The starting design was an 80-residue minibinder set against a PsbP C-terminal domain-containing protein from Anaerolineae.

Target: MLVLLAMASVGCNLSAGAATTADTLIEPLTPAAATIEPTTAPSSAAWPADWQLYVDDIAGIGFAFPQDWTLSPVSDETRRQGTGYTYTLASFDQATAPGRDGIPAGSTKLDISIGALNVMFGDDFTLEQAANYATTSDGVQDVLEQTAFALADGTPAIKIRLIGQFGDEFTSYILKIGDTGVSVGGLGEDMATVEQIVMSLHAA

Starting binder: MSEKEYSRVRLEKDEDGRLRLVVAESEDPDDVDEIVYDIRVAVIIELDDDRVRITAFLTPGYYGVPGVLNVIAPKENVTV

Predicted complex (target, then binder):
């Protein structure tokens, strides 16, 4: 029996026993966060050391991205408005190809939306509620994947792959950091990097 | 910037009754170079005497991710 941290602890393993047991469980805990192994620079440092780190100090959220990618800024006024906002990261210079004609061949772009889910569903929304919204809206033609996973620090997330209204495939990610909903949508050739950026999301 | 100023903005329903936000960089209303976003709802907030900000909540499946778009436009060039 284990009772890890209240937060997402799965089980409580408390047997009488001679206590002998491993019982460590009753407290406080952090779940898998108990990923102690290592070392390390936790796996939450699962981004390359030469990436850029950005911190949105109003949302209390950080993420990392490659040095040669560009991040669109979001003004302080918009971030404080309480209606949600979106960052765009791209492997190309966004000023020269803003996206009306698509993205350059061989390139990649993603949007990180902060707070939109909170506005839509309230601060205590569940990831299931957000995923249901994302997969059942009128433009969705097919859902290819919906997979629960966790960031290195144990933050739960959902990956969704779907076919949209015009036959295009989209990959999206939905999570909460603290009480703030975050959704990410990526497009382009380097979706592995997109996922690695998602894995870098953290409370800051 | 992820929020962008446009010269003209229109909120409308399409032939099937779905809500959409249409934006254009050109002041010429006959210029057909428009961007259309399928949206669930929009909030319009006055920024100052001359401008509004529109926060539009995008419909998933048209753009792949539940998200929000922030747009700035002159009040006189927003139609509903």
């Amino acid at each position: 029996m284990l009772v890890l941290l209240a937060m997402a602890s799965v089980g409580c393993n408390l047997s009488a026993g001679a206590a002998t047991t491993a019982d460590t469980l009753i407290e406080p805990l952090t779940p898998a966060a108990a990923t102690i192994e290592p070392t390390t620079a936790p796996s939450s440092a699962a981004w390359p050391a030469d990436w850029q780190l950005y911190v949105d100090d109003i949302a209390g959220i950080g993420f990392a991205f490659p040095q040669d990618w560009t991040l669109s800024p979001v003004s302080d006024e918009t971030r404080r408005q309480g209606t949600g906002y979106t960052y765009t990261l791209a492997s190309f210079d966004q000023a020269t190809a803003p996206g009306r004609d698509g993205i350059p061949a061989g390139s990649t772009k993603l949007d990180i939306s902060i707070g939109a889910l909170n506005v839509m569903f309230g601060d205590d929304f569940t990831l299931e509620q957000a995923a249901n919204y994302a997969t059942t809206s009128d433009g969705v033609q097919d859902v290819l994947e919906q997979t629960a996973f966790a960031l290195a620090d144990g933050t739960p997330a959902i990956k969704i792959r779907l076919i949209g209204q015009f036959g295009d495939e989209f990959t999206s990610y939905i999570l909460k950091i603290g009480d703030t909903g975050v959704s990410v949508g990526g497009l382009g050739e380097d979706m592995a990097t997109v996922e690695q950026i998602v894995m870098s999301l953290h409370a800051a | 910037m992820s929020e962008k100023e446009y010269s003209r903005v229109r909120l409308e329903k399409d032939e099937d009754g779905r809500l959409r936000l249409v934006v254009a960089e050109s002041e010429d209303p006959d210029d057909v170079d428009e961007i259309v976003y399928d949206i669930r709802v929009a909030v319009i907030i006055e920024l100052d005497d001359d401008r509004v900000r529109i926060t539009a909540f995008l419909t998933p499946g048209y753009y792949g991710v539940p998200g929000v778009l922030n747009v700035i436009a002159p009040k006189e060039n927003v139609t509903v």

The binder's Pro60–Pro66 loop lay across the target's Tyr133, Gln165 and Ser183, while its Phe57 rested on a hydrophobic patch formed by the target's Ala116, Val119 and Met120. Elsewhere, binder residues Glu3, Arg53 and Thr55 hydrogen-bonded to the target's Ser75–Thr83 stretch. All structures and binding effects here were computed from models, not measured.

## Mutant 1: V41K

V41K left predicted binding about the same. The binder's Val41, on strand 4, had no consistent contact with the target, and lysine only grazed the target's Val119. The starting design remained the running best.

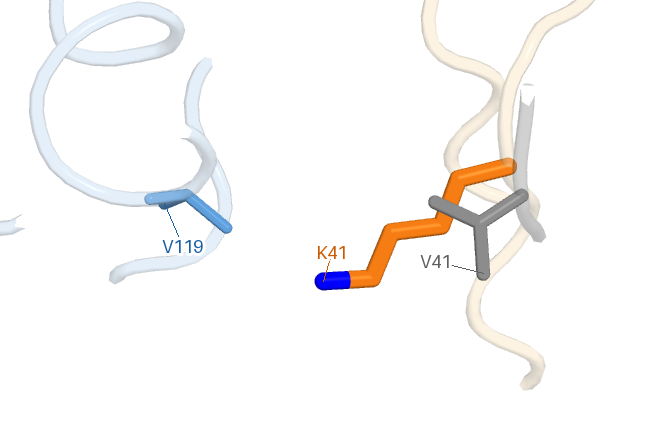
V41K near the target's Val119, with the old side chain gray, the new one orange and target residues blue. In every panel, a dashed line is a polar contact in that particular model; the description keeps to bonds found in a majority of the models.

## Mutant 2: Y62P

Y62P was predicted to weaken binding sharply. The binder's Tyr62 had leaned on the target's Gly139 and Gln165, and with proline no reliable binding position emerged. Losing the aromatic ring and constraining the loop's backbone may both have mattered.

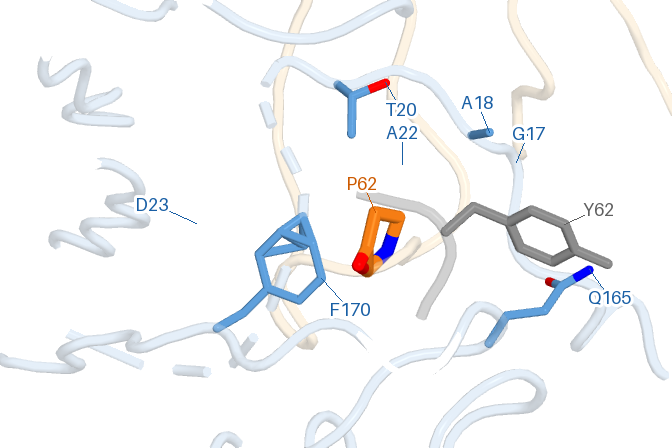
Y62P, with target residues including Gln165 and Phe170.

## Mutant 3: E3I

Predicted binding also fell steeply with E3I. Near the binder's N-terminus, Glu3 had hydrogen-bonded to the target's Ser75 and Thr78. An isoleucine side chain cannot accept hydrogen bonds, which may explain why the mutant's placement became uncertain.

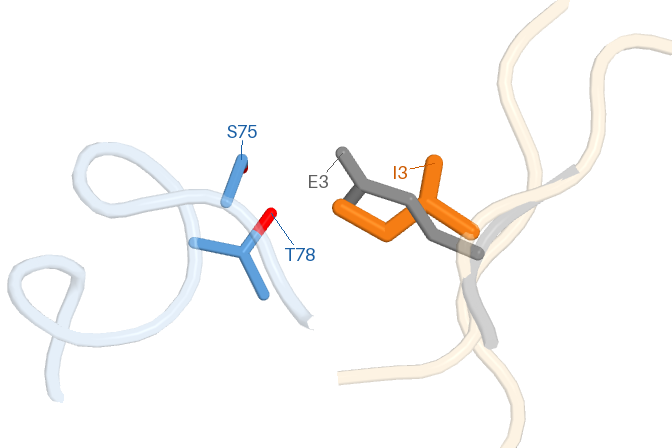
E3I laid onto the earlier pose, beside the target's Ser75 and Thr78.

## Mutant 4: L58A

L58A was predicted to make binding much weaker, leaving no dependable model of the complex. The binder's Leu58, on strand 5, had only brushed the target's Tyr133, so its contacts did not explain the loss. It may have supported the binder's own fold.

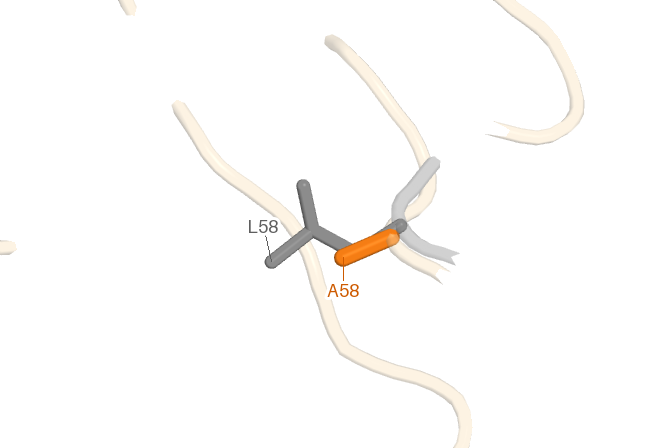
L58A, with no target residue close enough to draw.

## Mutant 5: F57K

F57K brought a large drop in predicted binding. The binder's Phe57 had covered the target's Ala116, Val119 and Met120, and the lysine mutant could not be placed with confidence. A flexible, charged side chain was probably a poor replacement for a flat ring on this nonpolar patch.

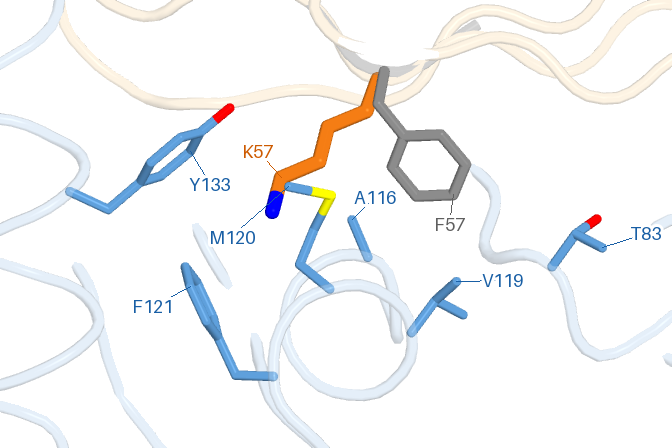
F57K laid onto the earlier pose, among target residues including Ala116, Val119 and Met120.

## Mutant 6: R40K

R40K was predicted to strengthen binding greatly and became the running best. Both arginine and lysine at this strand 4 position lay against the target's Tyr133, and the binder's Tyr62 gained a contact with the target's Phe166. Lysine keeps the positive charge in a smaller tip, which perhaps let the nearby loop settle, though the contacts changed little for so large a gain.

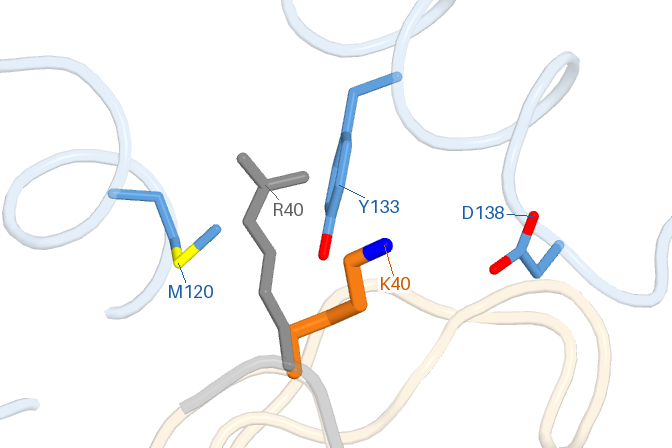
R40K with the target's Met120, Tyr133 and Asp138.

## Mutant 7: V41K

Added to R40K, V41K was predicted to strengthen binding and was carried forward. The binder's Val41 now skimmed the target's Met120, whereas lysine lay properly against it, probably using the hydrocarbon part of its longer side chain. The same mutation had been neutral in the starting design, so its value apparently depended on the neighboring Lys40.

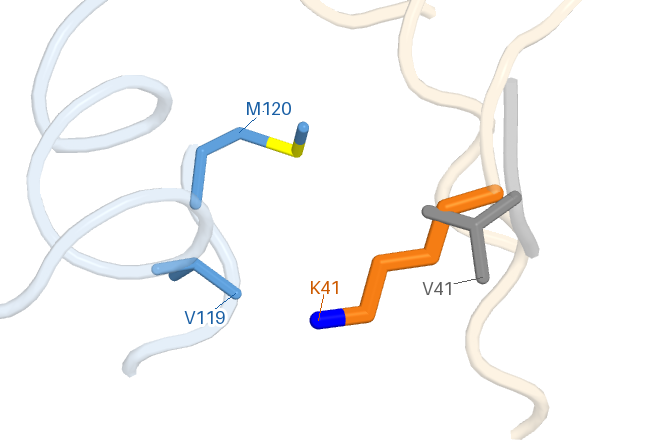
V41K beside the target's Val119 and Met120.

## Mutant 8: V43M

V43M made little difference to predicted binding and was not kept. Methionine on strand 4 met the target's Thr83, as valine had. The binder's Gly61 gained a backbone hydrogen bond to the target's Ser137, but its Ser2 and Glu3 lost contacts with the target's Thr86 and Ser75, possibly an even trade.

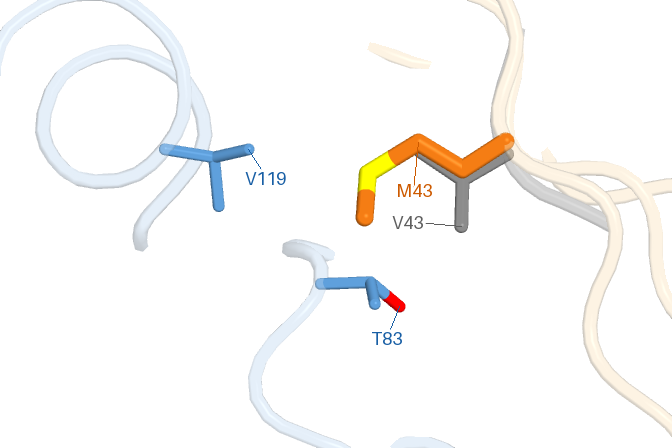
V43M near the target's Thr83 and Val119.

## Mutant 9: D33Q

With D33Q, binding was predicted to weaken considerably. The binder's Asp33, in a loop, had formed a salt bridge with the target's Arg100, while neutral glutamine found no lasting partner. The binder shifted, and its Thr59, Gly64 and Val65 lost contacts with the target's Asp138, Ser172 and Val184. The charge may have helped orient the whole binder.

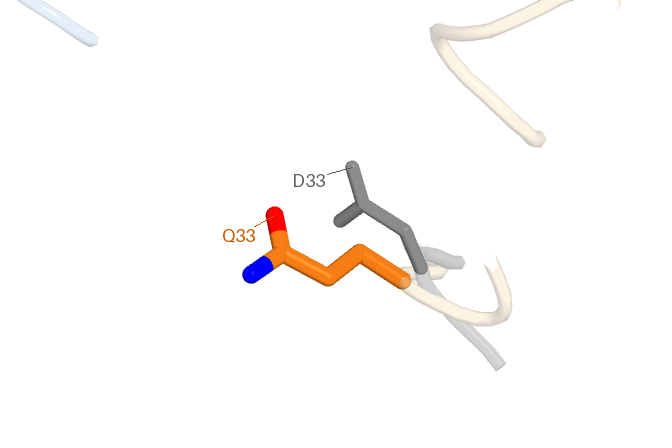
D33Q, with the old binder laid onto the new pose and no target residue close enough to draw.

## Mutant 10: R53L

R53L was predicted to strengthen binding, and it joined R40K and V41K in the running best. Leucine on strand 5 sat against the target's Thr78 and Gln81, as arginine had by then, suggesting that a compact nonpolar side chain sufficed. The binder's Leu47 also reached the target's Glu77. At the binder's N-terminus, Ser2 left the target's Thr86 for a backbone hydrogen bond with Thr88, and Met1 made one with the target's Asp111.

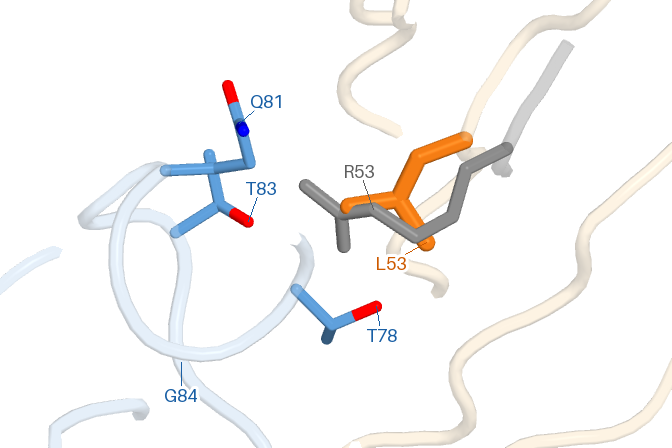
R53L with the target's Thr78, Gln81, Thr83 and Gly84.

## Mutant 11: G64V

Predicted binding held roughly steady with G64V, so the running best stood. In the binder's loop, valine traded glycine's backbone hydrogen bond to the target's Ser172 for packing against Phe170 and Gly185. The binder moved, and its Thr59 and Gly61 lost contacts around the target's Ser137 and Asp138, plausibly cancelling any benefit.

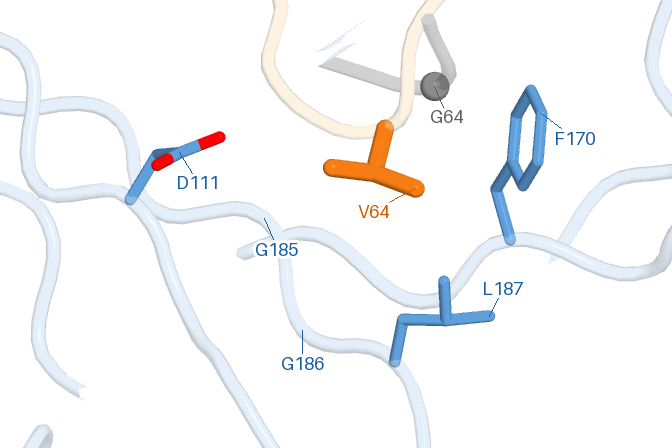
G64V among target residues including Asp111, Phe170 and Gly185.

## Mutant 12: V43I

V43I had no clear effect on predicted binding and was set aside. Isoleucine kept valine's contact with the target's Thr83, although the binder shifted and its Leu47 parted from the target's Glu77. As with methionine, extra bulk here seemed to add nothing.

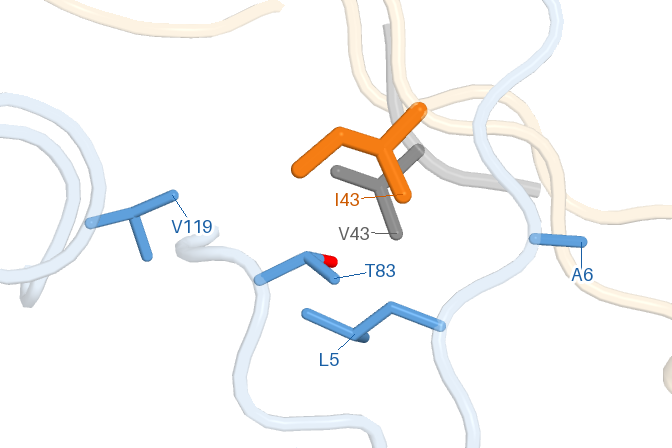
V43I with target residues including Thr83 and Val119.

## Mutant 13: K41P

K41P was predicted to weaken binding. Proline gave up lysine's contact with the target's Met120, and the binder's Lys40 left the target's Tyr133 for a salt bridge with Asp138. The binder's Gly61 also lost its bond to the target's Ser137. Proline is short and lacks a backbone NH, so it may have both fallen out of reach and distorted the strand.

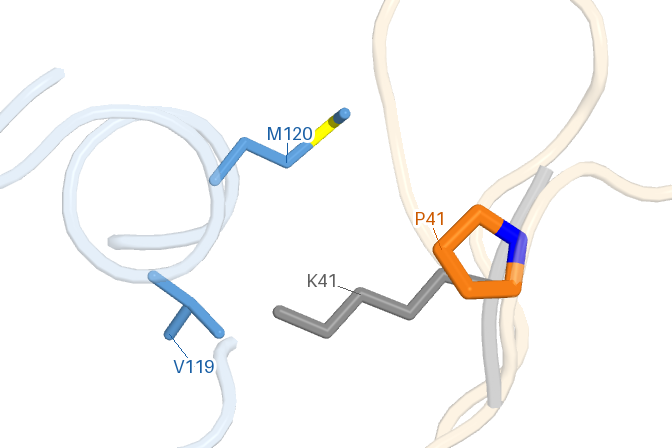
K41P near the target's Val119 and Met120.

## Mutant 14: G61W

Weaker binding was also predicted for G61W. The binder's Gly61 had hydrogen-bonded through its backbone to the target's Ser137, Asp138 and Gln165, whereas tryptophan merely grazed the target's Phe170. The binder shifted, its Tyr63 reaching the target's Leu187 but its Ser2, Lys40 and Thr59 losing contacts. Glycine's lack of a side chain had probably allowed the close backbone approach.

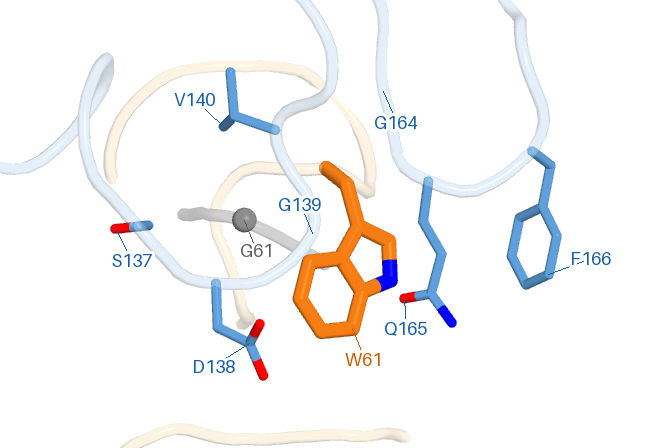
G61W among target residues including Ser137, Asp138 and Gln165.

## Mutant 15: T55H

T55H was predicted to weaken binding severely. On strand 5, the binder's Thr55 had both touched and hydrogen-bonded to the target's Thr83. Histidine still touched it but bonded to the backbone of the target's Gly84 instead. The larger ring seemed to displace the binder, whose Glu3, Lys41 and Val43 lost contacts with the target's Ser75, Met120 and Thr83, respectively.

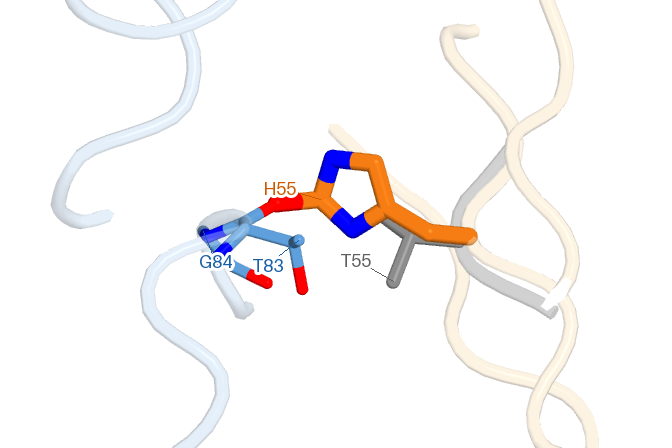
T55H beside the target's Thr83 and Gly84.

## Mutant 16: L11M

L11M left predicted binding essentially unchanged and was not adopted. Neither leucine nor methionine on the binder's strand 1 made regular contact with the target, although the binder's position shifted.

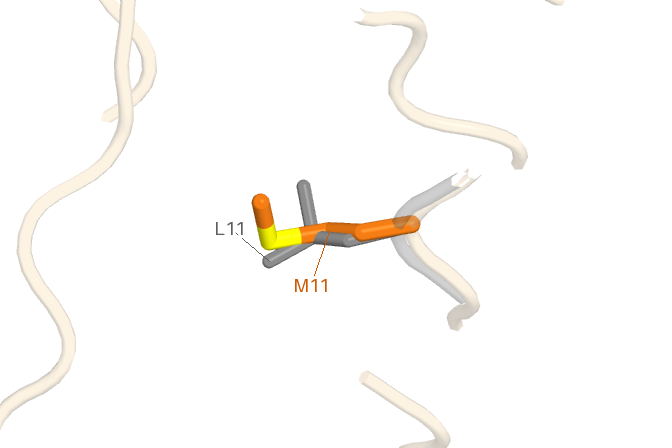
L11M, with the old binder laid onto the new pose and no target residue close enough to draw.

## What the predictions favor

The best design was mutant 10, carrying R40K, V41K and R53L. It had a confidently modelled interface and was predicted to bind far more strongly than the start.

Final binder: MSEKEYSRVRLEKDEDGRLRLVVAESEDPDDVDEIVYDIKKAVIIELDDDRVLITAFLTPGYYGVPGVLNVIAPKENVTV

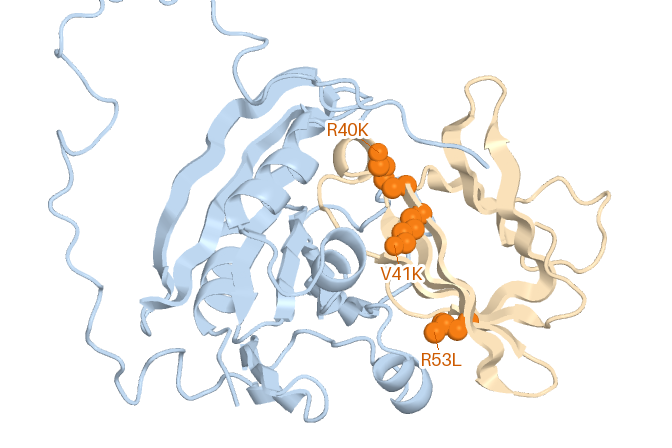
The final complex, with the target pale blue, the binder pale orange and the mutated side chains as orange spheres.

The predictions favor a binder that covers the target's Ala116–Met120 patch with an aromatic Phe57, backed by Lys40 on the target's Tyr133 and Lys41 on its Met120. Along the target's Ser75–Thr83 stretch, they favor hydrogen bonding from Glu3 and the small Thr55, with nonpolar packing from Leu53. The binder's loop did best with Gly61 for backbone hydrogen bonds and Tyr62 against the target's Gln165 and Phe166. Leu58 and Asp33 were also worth keeping, although neither made a steady target contact in the final model.

Binder positions 11, 43 and 64 tolerated the replacements tried. The changes to avoid were proline at 41 or 62, bulky rings at 55 or 61, a charge at 57, trimming Leu58, and removing the acid at 3 or 33.